# Interface edits in a minibinder against UPF0122 protein SAMEA4364220_00652

The target was UPF0122 protein SAMEA4364220_00652, from Negativicutes.

Target sequence: MLEKFLHMSALFDFYGPLLTDKQNRCLQMHLFEDFSLSEISAELGISRQAVYDMLKRSEQLMQQYEDKLGLAARSIKEKKELSSILNDLTQIEQEIHDDRLNNIIERISVLTSDSKEA

Starting binder sequence: SNSLSGLTEEEKEEEADKVVKRQNEKDVLFQQLEAAAERIAKKVIKDPKEQEKAVKKVKELLSKVKEKRAKEIKEKVMAFLAQ

Folding the sequences together gives this model.
């Protein structure tokens, strides 16, 4: 349930530009504006079933894009590599300086968090 | 917005560029890495000229990573749309 929502959000980050305008608007309202299906239905002037079908179709389409393009998976790998570089910089600094730099290291560690807070 | 079928080569490139642009706009980690490199260089390297050289090198490497990412994304999306 939550995993599905987070997965769809991650796919939309990459594949939103490849969807139709209506699909984009529907996903934007669903994923980022916390609209219910009834609220999206009212906004788009279509039935709740049509909203559900559009969301389901859009998720399937984005998954097909990910199966072929792998952009979300690439992003995860890139973030891991960049976070590893930041960690190595932190360890080099510890070897050169004393413990006064611990505060800086903690601040850098916070900055490598990929948590997306609204 | 156009459907993905029947696109001209120019329209396909435009769609690929949109995907690249969206990813570039989310590059907070690159900004954080550049800032961290500047702070660390100032603490580790005494000579201001060598500080600047080291920071410039890190920025150049990060820029190359972004260019490689953009090229790979664009090539993949263009190939996908050509099917």
């Amino acid at each position: 349930m939550l995993e599905k929502f987070l997965h769809m959000s991650a796919l939309f980050d990459f594949y939103g530009p490849l969807l139709t305008d209506k699909q984009n608007r529907c996903l934007q309202m669903h994923l980022f504006e916390d609209f219910s299906l009834s609220e999206i239905s009212a906004e788009l002037g279509i039935s709740r079933q049509a909203v559900y079908d559009m969301l389901k179709r859009s998720e399937q389409l984005m998954q097909q894009y990910e199966d072929k393009l792998g952009l979300a998976a690439r992003s995860i790998k890139e973030k891991k590599e960049l976070s590893s570089i930041l960690n190595d910089l932190t360890q080099i600094e510890q070897e050169i300086h004393d413990d006064r730099l611990n505060n800086i290291i903690e601040r850098i560690s916070v900055l490598t968090s990929d948590s997306k807070e609204a | 917005s156009n459907s993905l079928s029947g696109l001209t080569e120019e329209e396909k490139e435009e769609e690929a560029d949109k995907v690249v642009k969206r990813q570039n706009e989310k590059d907070v980690l690159f900004q954080q890495l550049e800032a961290a490199a500047e702070r660390i260089a100032k603490k580790v390297i005494k000579d201001p000229k060598e500080q600047e050289k080291a920071v410039k090198k890190v920025k150049e490497l990060l820029s190359k990573v972004k260019e490689k990412r953009a090229k790979e994304i664009k090539e993949k999306v263009m190939a996908f749309l050509a099917q």

All structures and outcomes described here are predictions from modelling, and none has been checked by experiment.

## 1. Ser1→Asn/Ile40→Leu

The first candidate, Ser1→Asn/Ile40→Leu, ranked level with the start, which remained the working design. The binder's first residue only grazed the target in either form. In helix 3, Ile40 had rested against target Leu89 and Glu93, while leucine met Ile92, Glu93 and Leu101, apparently an even exchange of hydrophobic contacts.

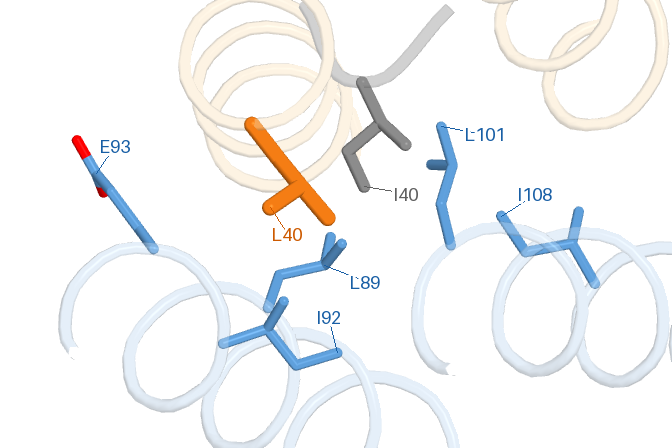
Ile40→Leu near target Leu89, Ile92, Glu93 and Leu101, with the old side chain gray, the new one orange and target residues blue. In every panel, a dashed line is a polar contact in that particular model; a bond that most other predictions lack is treated as absent in the text.

## 2. Glu15→Asp/Leu29→Pro

Glu15→Asp/Leu29→Pro left predicted binding about the same and was not kept. Asp15, in helix 2, retained the negative charge and settled against target Leu18. Pro29, in helix 3, kept the leucine's contact with target Leu82 but lost Lys79. Proline usually strains a helix, and new contacts from binder Leu61 and Lys76 may have offset any cost.

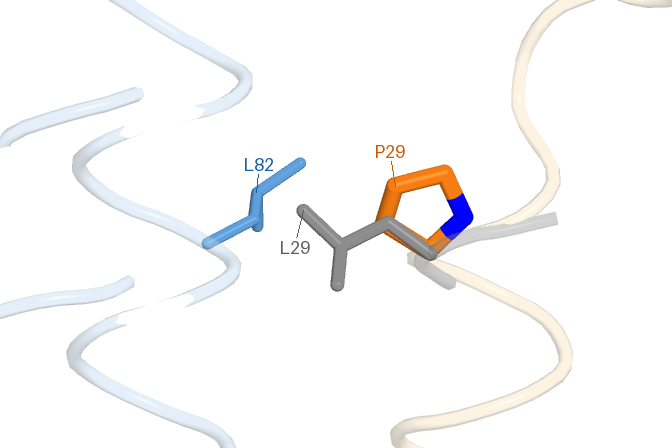
Leu29→Pro beside target Leu82, with the old binder superimposed on the new pose.

## 3. Phe30→Lys/Arg69→His

With Phe30→Lys/Arg69→His, the candidate ranked worse and was dropped. Binder Phe30 had covered target Leu82, while Arg69 in helix 4 had lain against target Arg74 and formed a salt bridge with Glu78. The candidate could not be placed reliably, so its contacts were unknown. Either a charge beside Leu82 or a short, mostly neutral histidine opposite Glu78 could have been responsible.

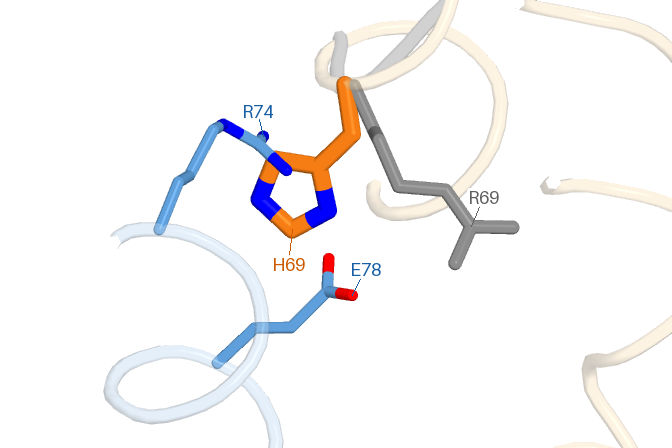
Arg69→His near target Arg74 and Glu78, with the candidate overlaid on the earlier design's pose.

## 4. Ser3→Tyr/Ala54→Trp

The Ser3→Tyr/Ala54→Trp candidate was predicted to bind far better and became the working design. Neither small residue had made a consistent contact. Tyr3 in helix 1 now reached target Thr20, and Trp54 in helix 4 spread over target Leu101, Ile104 and Ile105, hydrogen bonding to the Leu101 backbone.

Tryptophan suits such a site because its broad ring can cover several aliphatic side chains while still offering a hydrogen bond. Binder Ile45, Lys57 and Leu61 also joined this patch. Burying it probably helped, although the two edits were not tested separately.

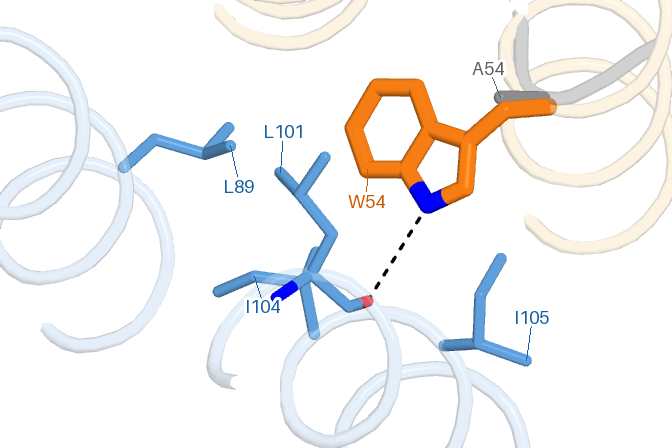
Ala54→Trp among target Leu89, Leu101, Ile104 and Ile105, with the old binder superimposed on the new pose.

## 5. Leu29→Lys

Leu29→Lys ranked worse, so the leucine stayed. The lysine still touched target Leu82 and added a hydrogen bond to Ser83, but left Lys79, while binder Lys68 lost target Ser113. Since proline had also given up Lys79 without an evident penalty, the likelier problem was a positive charge beside a target leucine and near another lysine.

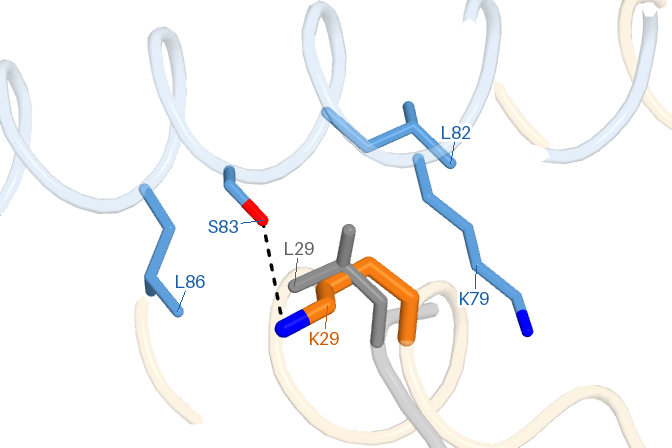
Leu29→Lys with target Lys79, Leu82, Ser83 and Leu86.

## 6. Phe30→Ile/Val77→Leu

Phe30→Ile/Val77→Leu ranked better, and both edits were carried forward. Ile30 preserved the contact with target Leu82. In helix 4, Val77 had only skimmed target Leu18, Leu69 and Leu71, whereas the longer leucine sat against Leu71. That extra reach into a hydrophobic cluster was a plausible benefit, but contacts also came and went elsewhere, and neither edit could be credited alone.

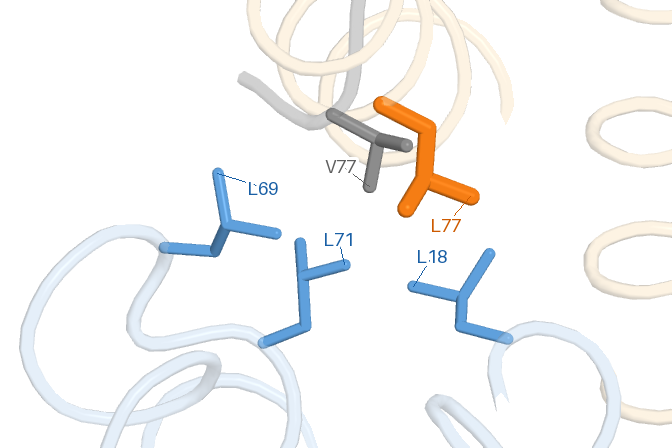
Val77→Leu facing target Leu18, Leu69 and Leu71.

## 7. Lys57→Trp/Lys76→Phe

Carrying Lys57→Trp/Lys76→Phe, the binder was predicted to bind worse, and the pair was discarded. Trp57 met only target Ile105, as the lysine had. Further along helix 4, Phe76 lay against target Leu71 and Arg74 but could not replace the hydrogen bond from Lys76 to the target's Leu69 backbone. Binder Lys68 also lost its bond to the backbone of target Leu111, so the added bulk may have cost useful polar anchors.

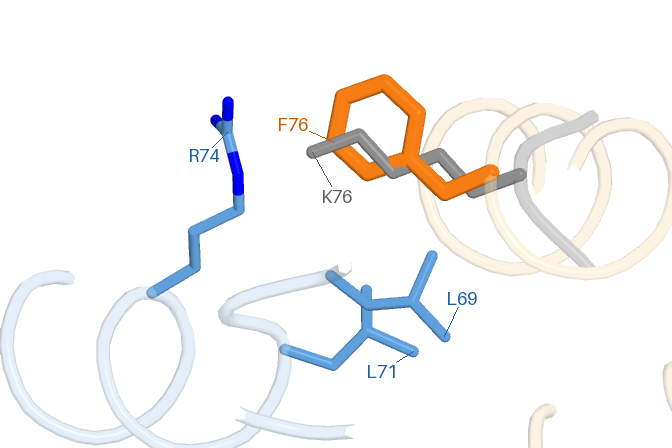
Lys76→Phe near target Leu69, Leu71 and Arg74.

## 8. Gln32→Asp

Gln32→Asp made no appreciable difference to the ranking and was set aside. In helix 3, the glutamine had leaned on target Leu86, which the shorter aspartate scarcely reached. This contact seemed to contribute little.

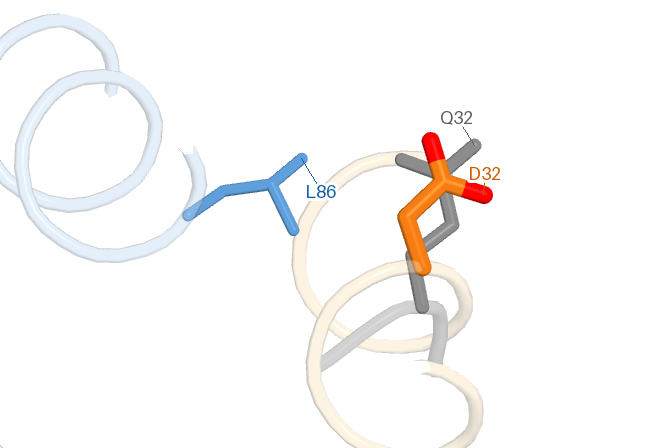
Gln32→Asp beside target Leu86.

## 9. Gln32→Asn/Val58→Leu

Gln32→Asn/Val58→Leu ranked alongside the working design and did not replace it. Shortening binder residue 32 again loosened its contact with target Leu86. In helix 4, Leu58 closed onto target Ile108, which valine had only brushed, but the pair brought no net benefit.

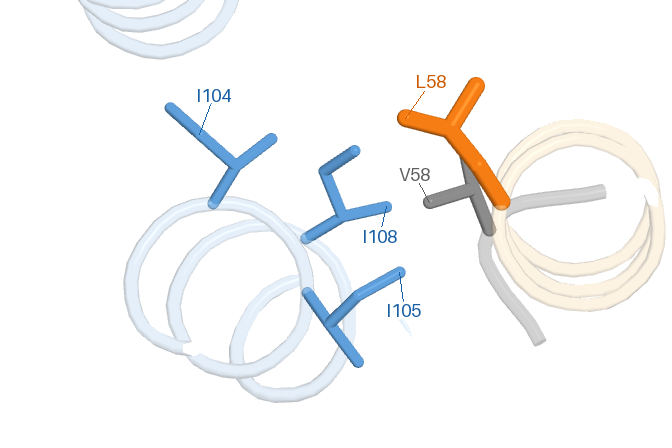
Val58→Leu with target Ile104, Ile105 and Ile108.

## 10. Glu15→Ile

With Glu15→Ile, the candidate was predicted to bind better and took over as the working design. The glutamate had hardly reached target Pro17, whereas isoleucine covered both Pro17 and Leu18. Nearby, binder Lys18 regained target Pro17, Leu4 regained target Tyr65, and Arg22 hydrogen bonded to the backbone of target Phe12.

Here the gain belonged to a single edit. This nonpolar surface probably made a poor neighbor for a carboxylate, which would also explain why aspartate had offered no advantage.

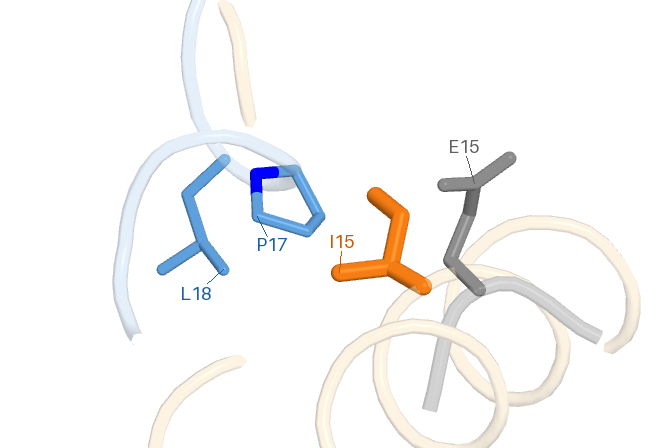
Glu15→Ile against target Pro17 and Leu18.

## 11. Lys43→Arg/Phe80→Pro

Lys43→Arg/Phe80→Pro ranked far worse and was rejected. Arg43 maintained the salt bridge to target Glu93. Phe80, however, had nestled among target Leu18, Tyr65, Lys68 and Leu69, and proline held none of them. Contacts from binder Tyr3 and Leu4 were disturbed too. The proline was the likelier cause, since it removed a well-seated ring and could have distorted the end of helix 4.

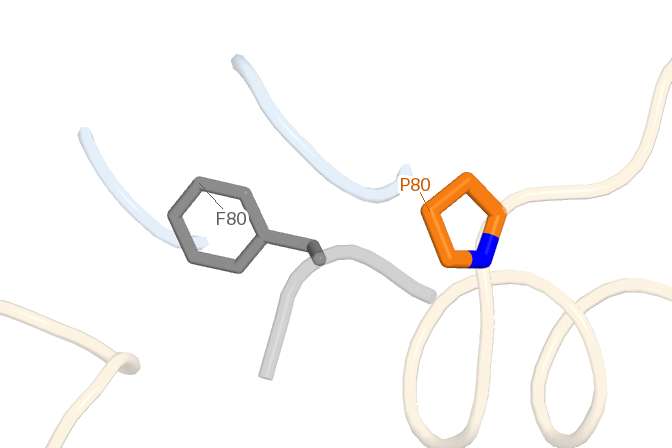
Phe80→Pro, with the old binder superimposed on the new pose and no target residue near enough to show.

## 12. Ile30→Trp/Lys76→Ile

The Ile30→Trp/Lys76→Ile candidate was predicted to bind worse and went no further. Trp30 restored a contact with target Leu82 that had become marginal. Ile76 touched target Leu69 and Leu71 but lacked the lysine's backbone hydrogen bond. Both replacements of Lys76 had now removed that bond and ranked lower, suggesting that it mattered, though each came with another edit.

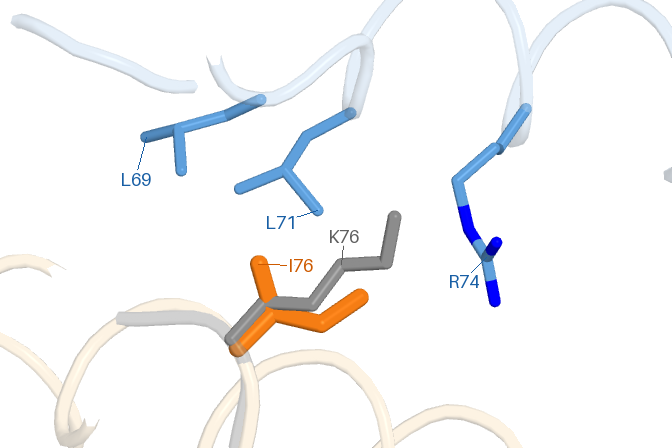
Lys76→Ile near target Leu69, Leu71 and Arg74.

## 13. Ile40→Lys/Val44→Ala

The ranking held steady with Ile40→Lys/Val44→Ala, which was not adopted. Lys40 kept target Leu89, gave up Glu93, and hydrogen bonded to the backbones of Thr90 and Ile92. Ala44 largely lost the valine's hold on target Asp98 and Leu101. The new bonds, including one between the backbones of binder Lys43 and target Glu95, may have balanced the lost packing.

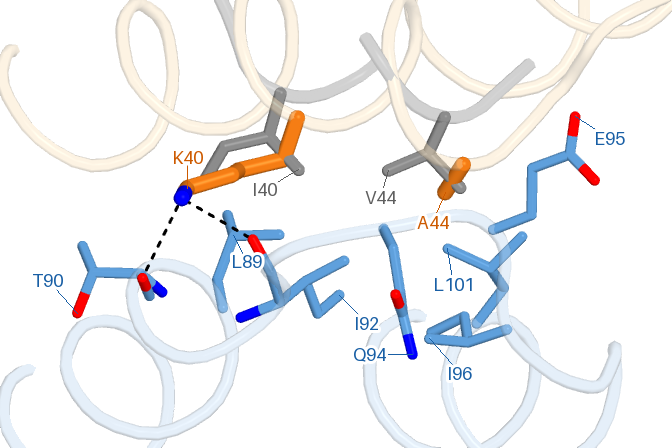
Ile40→Lys/Val44→Ala along target Leu89, Thr90, Ile92, Glu95 and Leu101.

## 14. Ile15→Arg

Predicted binding was essentially unchanged by Ile15→Arg, so isoleucine remained. Arginine lost target Leu18 but still lay on Pro17 and hydrogen bonded to its backbone. The position therefore did not seem to demand a purely hydrophobic residue. Unlike the two acids, both isoleucine and arginine covered Pro17 and brought no negative charge.

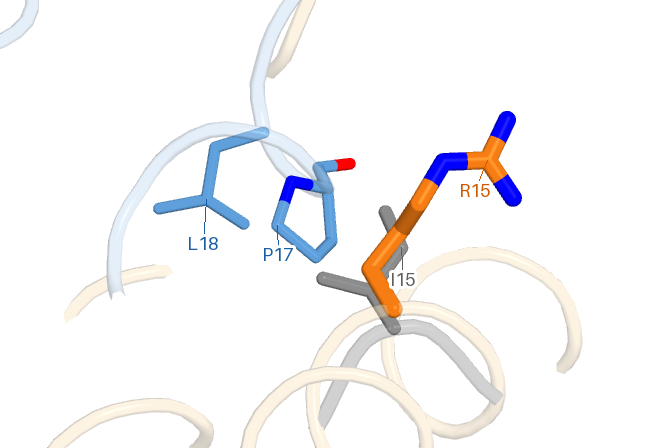
Ile15→Arg beside target Pro17 and Leu18.

## 15. Val19→Ile

Val19→Ile ranked about the same and was not retained. Both side chains contacted target Phe14 and Pro17 from helix 2, so the extra carbon found no new partner. Binder Leu77 and Phe80 slipped off target Leu18 without an evident penalty.

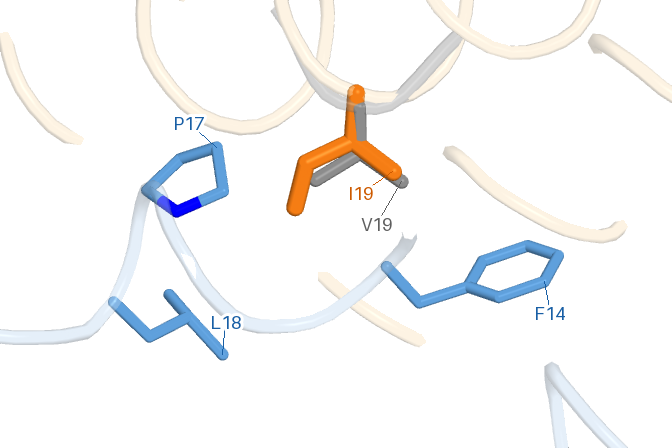
Val19→Ile with target Phe14, Pro17 and Leu18.

## 16. Leu33→Phe

After Leu33→Phe, the binder was predicted to bind about as well as before, and the working design stood. Leucine had touched target Leu82, Ile85 and Leu86. The ring left Leu82 and extended to Leu89, Ile104 and Ile108, while binder Gln32 lost target Leu86. The contacts did not explain why this wider reach gained nothing.

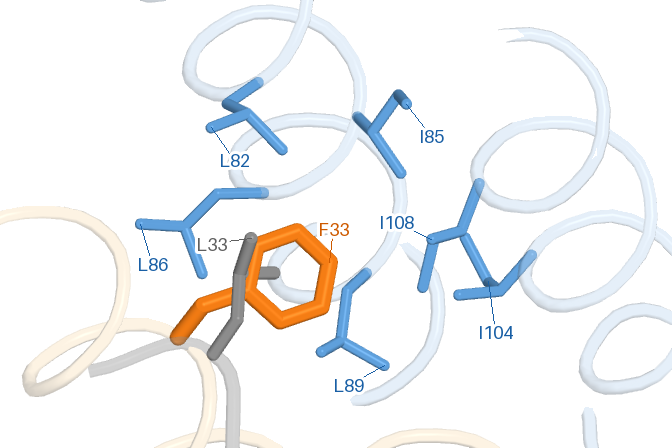
Leu33→Phe among target Leu82, Ile85, Leu86, Leu89, Ile104 and Ile108.

## 17. Tyr3→Ser/Gln23→Gly

Tyr3→Ser/Gln23→Gly ranked on a par with the working design and was not carried forward. Ser3 exchanged the tyrosine's packing against target Leu18, Leu19 and Thr20 for a hydrogen bond to the Leu18 backbone. Gly23 lost the glutamine's contacts with target Asp13 and Phe14. Tolerance of serine hinted that Trp54 had supplied most of the fourth candidate's gain, although other positions now differed too.

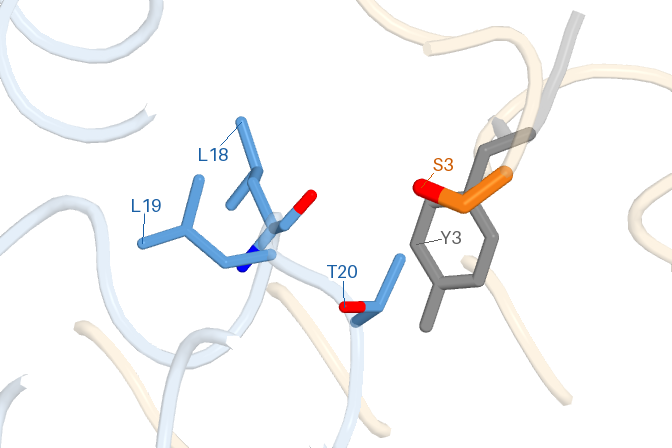
Tyr3→Ser near target Leu18, Leu19 and Thr20.

## 18. Arg69→Lys/Ile73→Lys

With Arg69→Lys/Ile73→Lys, the candidate was predicted to bind far worse and was discarded. Arg69 had paired with target Glu78, and Ile73 had rested on target Leu71. No dependable model of the new complex emerged, so any explanation was tentative. Lys69 kept the charge but lacked arginine's reach and geometry, while Lys73 put a charge where the binder had faced a leucine.

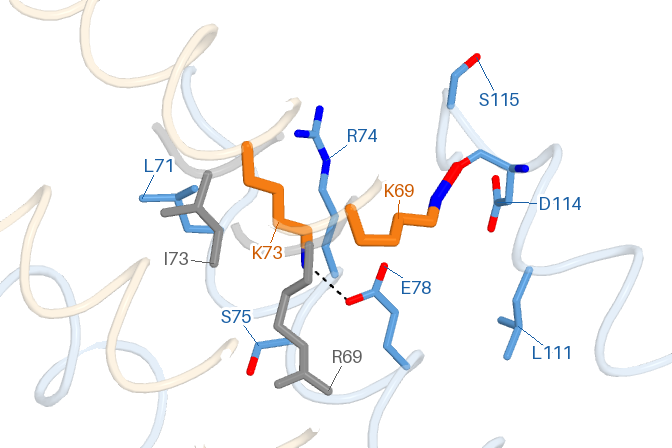
Arg69→Lys/Ile73→Lys with target residues including Leu71, Arg74 and Glu78.

## 19. Ile40→Val/Val44→Ala

Ile40→Val/Val44→Ala scarcely moved the ranking and was left out. Val40 retained target Leu89 and Glu93 and added Ile92, while Ala44 drew back from target Asp98 and Leu101. Elsewhere, target Asp114 gained a salt bridge with binder Lys68 but also approached the like-charged binder Glu72. This end of helix 3 again appeared forgiving.

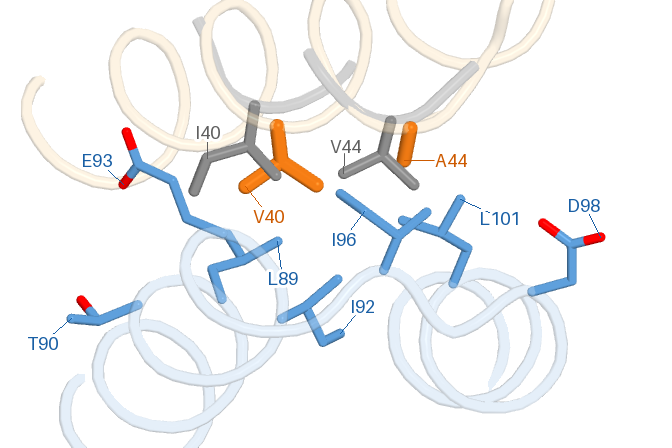
Ile40→Val/Val44→Ala near target Leu89, Ile92, Glu93, Asp98 and Leu101.

## The final design and what the predictions favored

The best design was the tenth candidate, carrying Ser3→Tyr/Glu15→Ile/Phe30→Ile/Ala54→Trp/Val77→Leu relative to the start. It ranked far better than the starting binder, and its interface was modelled with confidence.

Final binder sequence: SNYLSGLTEEEKEEIADKVVKRQNEKDVLIQQLEAAAERIAKKVIKDPKEQEKWVKKVKELLSKVKEKRAKEIKEKLMAFLAQ

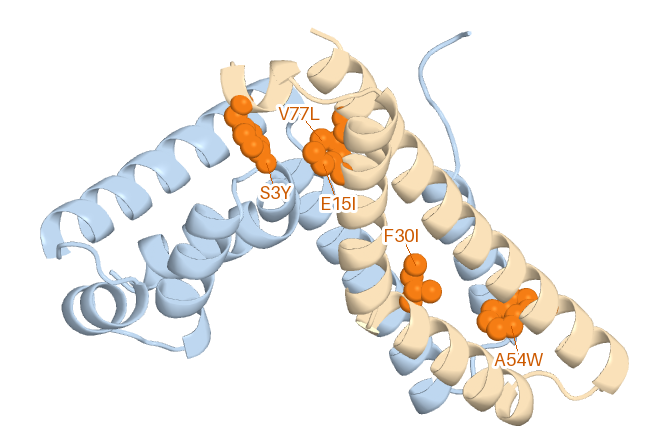
The final complex, with the target pale blue, the binder pale orange and side chains that differ from the start as orange spheres.

The predictions favored a binder that covered the target's hydrophobic patches. That meant a large aromatic at binder position 54 against target Leu101, Ile104 and Ile105, and nonpolar side chains at 73, 77 and 80 around target Leu18, Tyr65, Leu69 and Leu71, with phenylalanine at 80. Position 15 did best with isoleucine or arginine lying over target Pro17. The favored designs also kept two polar anchors, binder Arg69 to target Glu78 and binder Lys76 to the backbone of target Leu69. Apart from position 15, these preferences were inferred from paired edits.

Binder positions 3, 19, 23, 32, 33, 40, 44 and 58 tolerated substitution, and extra contacts there did not reliably improve predicted binding. The predictions argued against an acid at 15 or a lysine at 29 and, less directly, against lysine at 30 or 73, replacing Arg69, a hydrophobic residue in place of Lys76, and proline at 80.